Designing a minibinder against a bacterial polymerase beta nucleotidyltransferase domain-containing protein

Target sequence: MKYGLPINTLVKIQNVFAQHPEVEQVLLYGSRAKGNYKPGSDIDLTILGSDANEQLLSLLLTQLDDLNTPYLMDVSLYSQIDSVDLKKHIDNYGQVFYSRSLK

Starting binder, 69 residues: PSFEEIFEENVRIFEKYKDGMLPFGMTKAFLHIRRLISLYRRTGEEETLIVLRDMAYSGKDEVLRLLAQ

The site is mostly loops. Binder helix 2 lies along the target's Asn68 to Leu72, while helix 3 meets Pro70 and Tyr71 and reaches Pro6, Thr9, Pro39 and Gly40. All structures and binding outcomes here are computed, and none has been measured. Each variant is made from and compared with the incumbent, the best design so far. Mutations always refer to the binder.

Q: What does L36E/D54E do, changing helices 2 and 3 together?

A: Predicted affinity is far lower. Binder Leu36 normally rests on target Pro70, and Asp54 hydrogen-bonds to the target's Gly40 backbone. The variant has no reliable modelled placement. A charge against proline may be costly, but the two mutations cannot be separated.

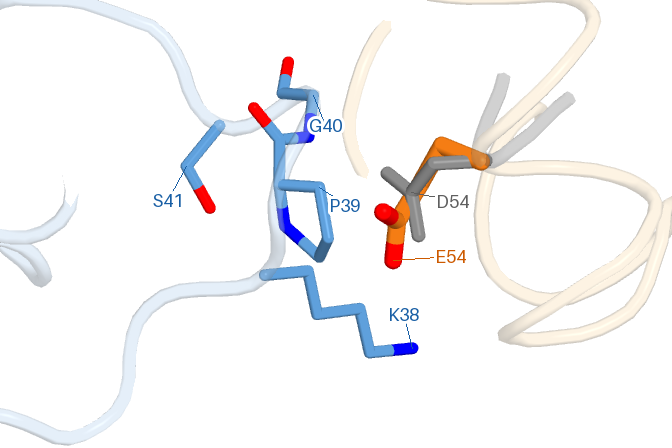
D54E overlaid on the earlier pose, with the old side chain gray, the new one orange and target Lys38 to Ser41 blue. The close-ups each come from a single predicted structure, whose polar contacts are dashed; only those that persist from model to model count as bonds in the text.

Q: How does R34A, in helix 2, fare?

A: Computed binding is about the same, and the mutation is not kept. Neither arginine nor alanine makes lasting contact with the target.

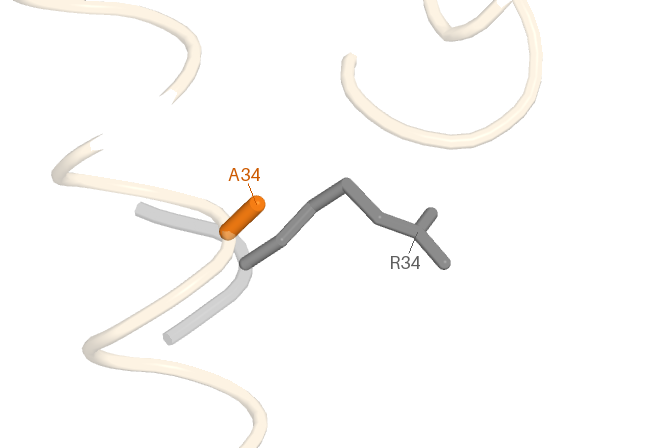
R34A, with no target residue near enough to draw.

Q: What about D54N in helix 3?

A: Predicted affinity hardly moves, so Asp54 stays. Asparagine loses some packing on target Gly40 but keeps the backbone hydrogen bond and the Pro39 contact, suggesting that the negative charge is dispensable.

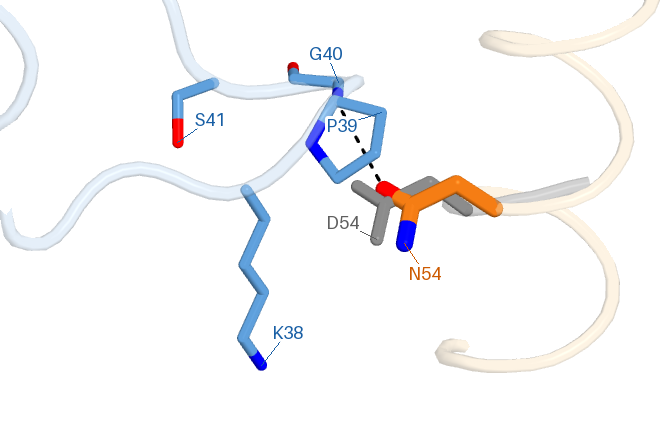
D54N beside target Lys38, Pro39, Gly40 and Ser41.

Q: What happens when E47D shortens an acid in helix 3?

A: The variant is predicted to bind worse. Binder Glu47 lies against target Pro6, Pro70 and Tyr71 and hydrogen-bonds to Thr9 and Tyr71. Aspartate probably cannot reach as far, though its pose is too uncertain to confirm this.

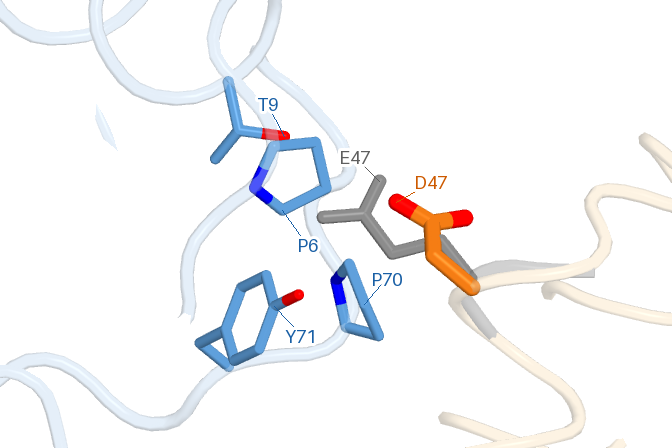
E47D with target Pro6, Thr9, Pro70 and Tyr71.

Q: How does K28V, in helix 2, compare?

A: Computed binding is essentially level, and the incumbent stands. Binder Lys28 only grazes target Leu72, so valine, with no steady contact, appears to give up little.

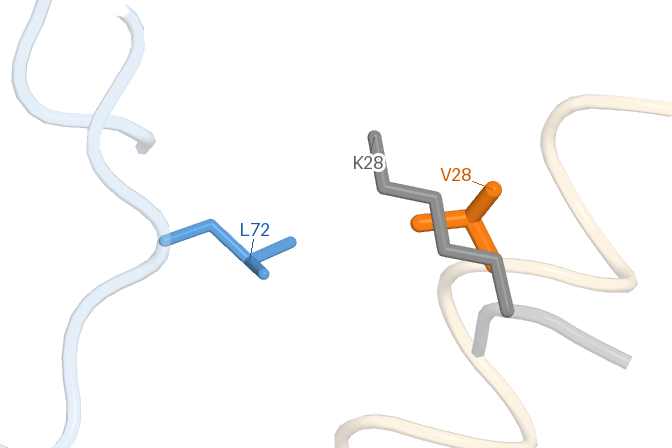
K28V near target Leu72.

Q: What follows from H32V/L39M, both in helix 2?

A: This is expected to be a much weaker binder. Binder His32 hydrogen-bonds to the target's Pro70 backbone and leans on Leu72, while Leu39 meets target Asn68. Valine's side chain cannot form that bond, a plausible cause, but the variant cannot be placed confidently and methionine may share the blame.

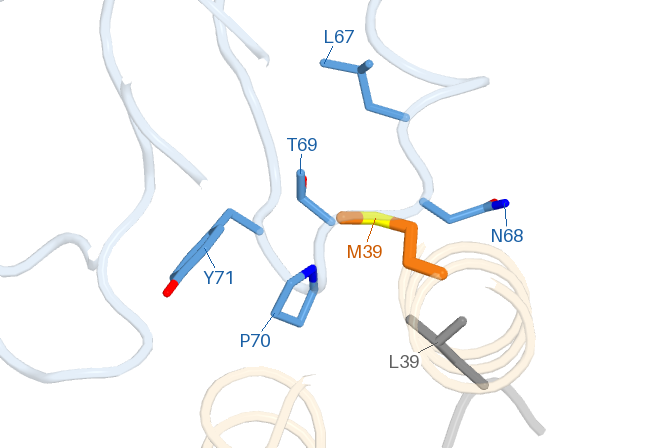
L39M overlaid on the earlier pose, with target Leu67 to Tyr71.

Q: V51I adds one carbon in helix 3. What is the effect?

A: Computed binding goes down. Binder Val51 nestles against the rings of target Pro70 and Tyr71, whereas isoleucine yields no dependable pose. The space may be too tight for a larger side chain.

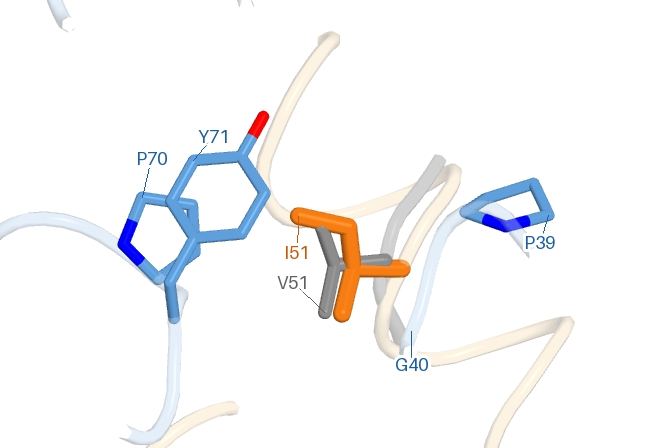
V51I with target Pro39, Gly40, Pro70 and Tyr71.

Q: What does the charge reversal E47K do?

A: Predicted affinity falls sharply, and the starting design remains the incumbent. No clear binding arrangement emerges. Lysine is long, but its charged amine cannot accept hydrogen bonds from the hydroxyls of target Thr9 and Tyr71 as glutamate can, which likely contributes.

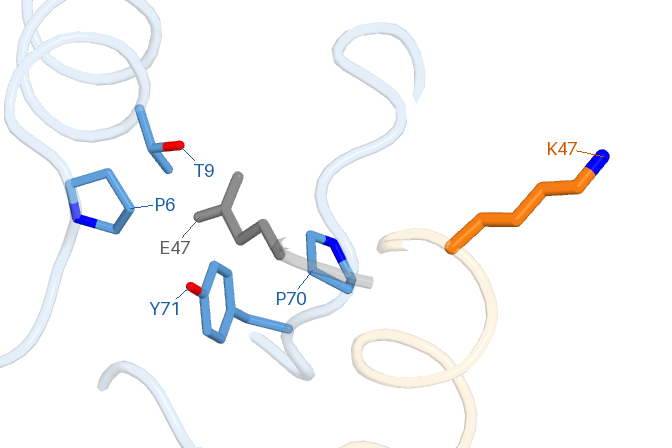
E47K overlaid on the earlier pose, with target Pro6, Thr9, Pro70 and Tyr71.

Q: How does K28R/R35Y, in helix 2, fare?

A: It is predicted to bind better and becomes the incumbent. Where lysine only brushes target Leu72, Arg28 packs against it and forms a salt bridge with target Asp42. Tyr35 keeps the old arginine's hydrogen bond to the target's Thr69 backbone and adds contact with Pro70, a natural partner for an aromatic ring. Either mutation or both could be responsible.

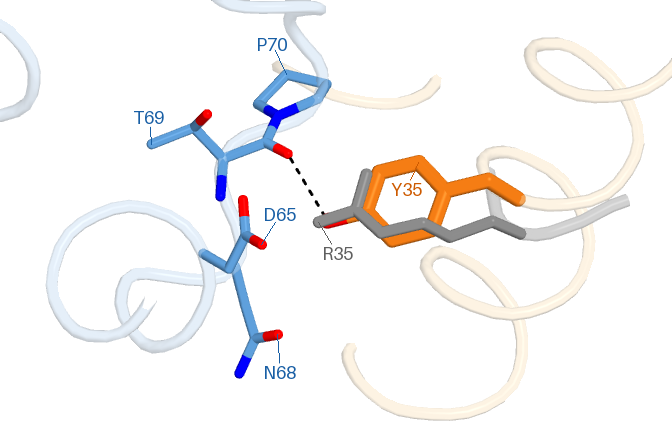
R35Y with target Asp65, Asn68, Thr69 and Pro70.

Q: What does E47D do in this background?

A: Computed binding drops steeply. The incumbent's Glu47 still bonds to target Thr9 and Tyr71, while the variant has no trustworthy pose. The helix 2 changes apparently cannot make up for a shorter acid.

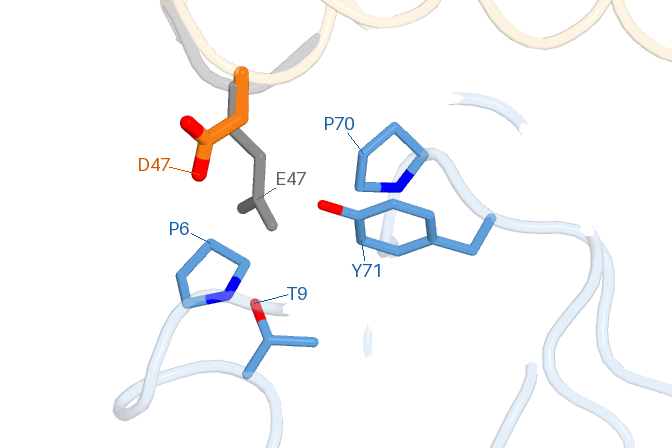
E47D beside target Pro6, Thr9, Pro70 and Tyr71.

Q: And V51A, in helix 3?

A: It is predicted to bind far worse. Its placement is uncertain, but alanine presumably cannot cover target Pro70 and Tyr71 as valine does. Together with V51I, this suggests a narrow size preference.

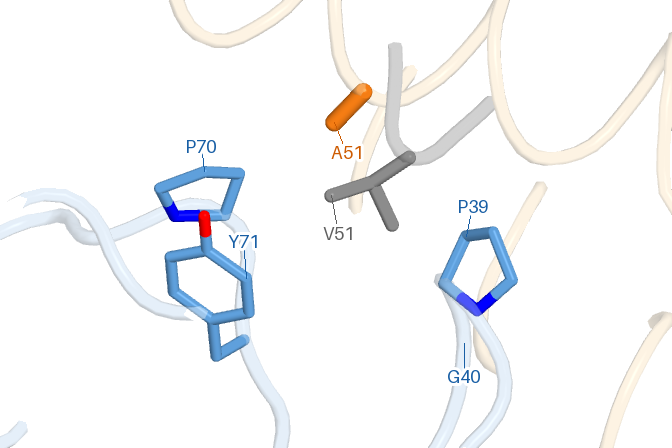
V51A with target Pro39, Gly40, Pro70 and Tyr71.

Q: What comes of T48Y, also in helix 3?

A: A much weaker binder is expected. The compact Thr48 sits against target Pro70, and with tyrosine the complex is not confidently modelled. The ring probably crowds this close approach.

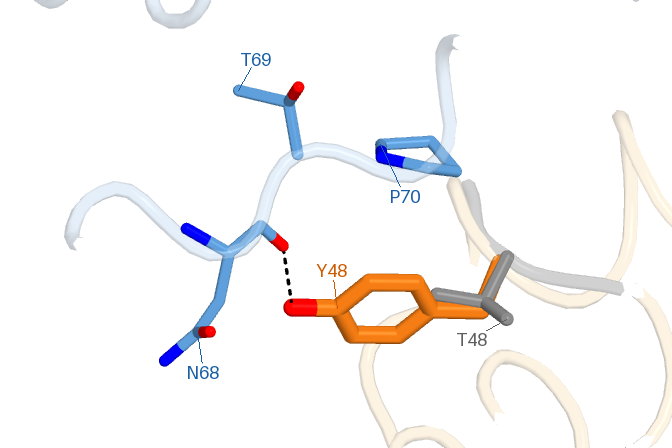
T48Y with target Asn68, Thr69 and Pro70.

Q: What about M55V, further along helix 3?

A: Predicted affinity is higher, and the mutation is carried forward. Met55 has no stable target contact, while Val55 lightly touches target Gly40. Binder Ile50 also regains its contact with target Pro39, present in the starting design but missing in the outgoing incumbent. Valine may help the helix settle against this loop.

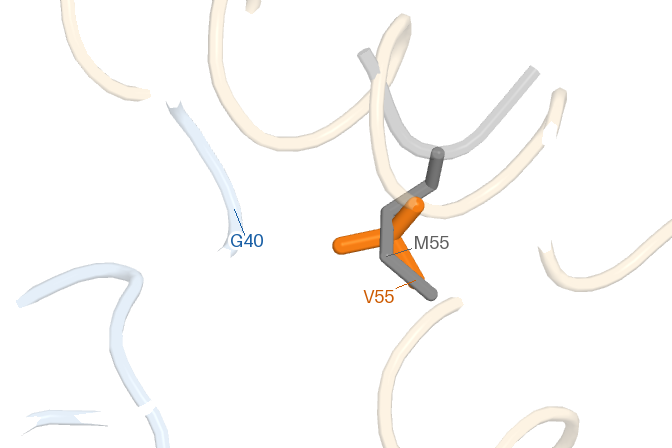
M55V near target Gly40.

Q: How does the neighboring mutation D54W compare?

A: Computed binding goes down. Tryptophan spreads over target Lys38, Pro39 and Gly40, but the hydrogen bond to the Gly40 backbone disappears, as does binder Ile50's contact with Pro39. Since asparagine keeps that bond and is tolerated, a small polar group seems to suit this loop better than bulk.

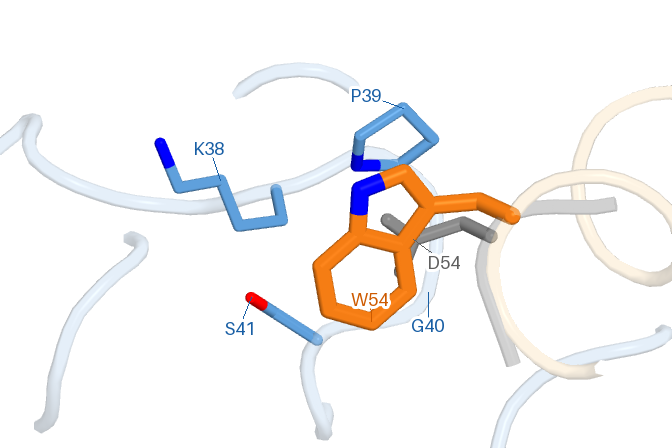
D54W with target Lys38, Pro39, Gly40 and Ser41.

Q: What does K16R, in helix 1, do?

A: Predicted affinity is roughly unchanged, so Lys16 stays. Both side chains are positive, and neither consistently meets the target.

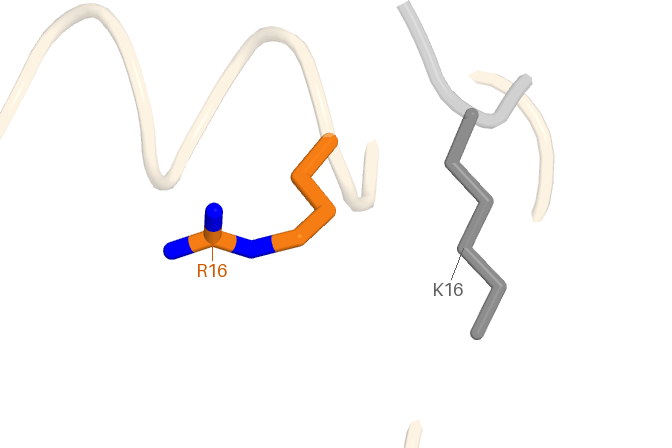
K16R with the old binder overlaid on the new pose and no target residue near enough to draw.

Q: How does E47D fare with Val55 in place?

A: It is expected to be a weaker binder, so Glu47 stays. Asp47 only skims target Pro6 and Pro70, losing the packing on Tyr71 and the hydrogen bonds to Thr9 and Tyr71. This supports the idea that the position needs glutamate's reach.

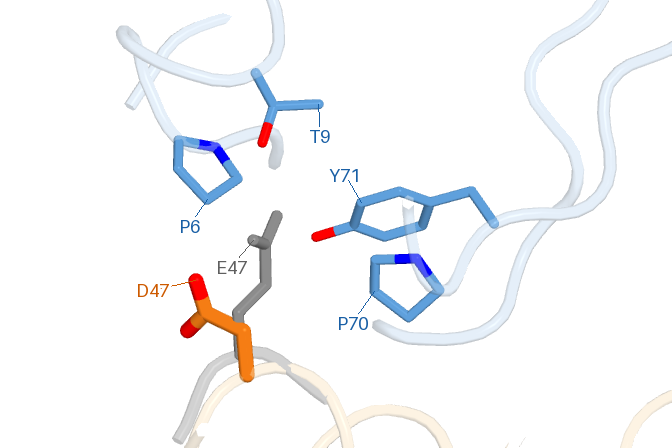
E47D near target Pro6, Thr9, Pro70 and Tyr71.

Q: What does G20L, in helix 1, do?

A: The variant is predicted to bind far better and becomes the incumbent. Neither glycine nor leucine steadily touches the target, so contacts do not explain the gain. Leucine favors helices more than glycine does and might stabilize the binder's fold.

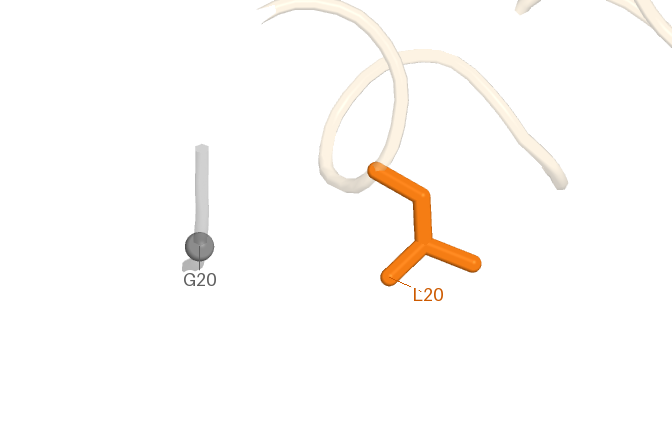
G20L with the old binder overlaid on the new pose and no target residue near enough to draw.

The best design overall carries G20L/K28R/R35Y/M55V. Its interface is confidently modelled, and its predicted affinity is far higher than that of the starting design.

Final sequence: PSFEEIFEENVRIFEKYKDLMLPFGMTRAFLHIRYLISLYRRTGEEETLIVLRDVAYSGKDEVLRLLAQ

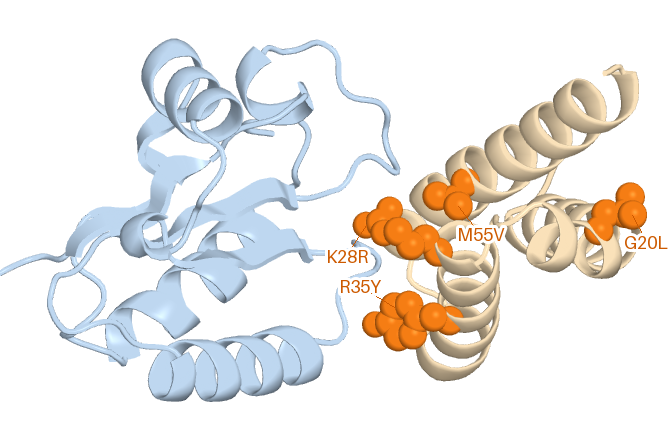
The whole final complex, with the target pale blue, the binder pale orange and the side chains that differ from the start as orange spheres.

The predictions favor a binder that fits closely around target Pro70 and Tyr71. On helix 3, that means glutamate at 47 to reach target Thr9 and Tyr71, a compact threonine at 48 and valine at 51, with aspartate or asparagine at 54 to bond to the target's Gly40 backbone. On helix 2, they favor keeping His32 for its backbone hydrogen bond and Leu36 and Leu39 for nonpolar packing, and adding Arg28, which reaches target Asp42, together with Tyr35. These helix 2 preferences rest on paired mutations, so each residue's share is uncertain. Valine at 55, on the rim, and leucine at 20, with no lasting target contact, also raise predicted affinity.

The predictions argue against a shorter or positive side chain at 47, a large aromatic ring at 48 or 54, enlarging or shrinking Val51, and the pairs L36E/D54E and H32V/L39M.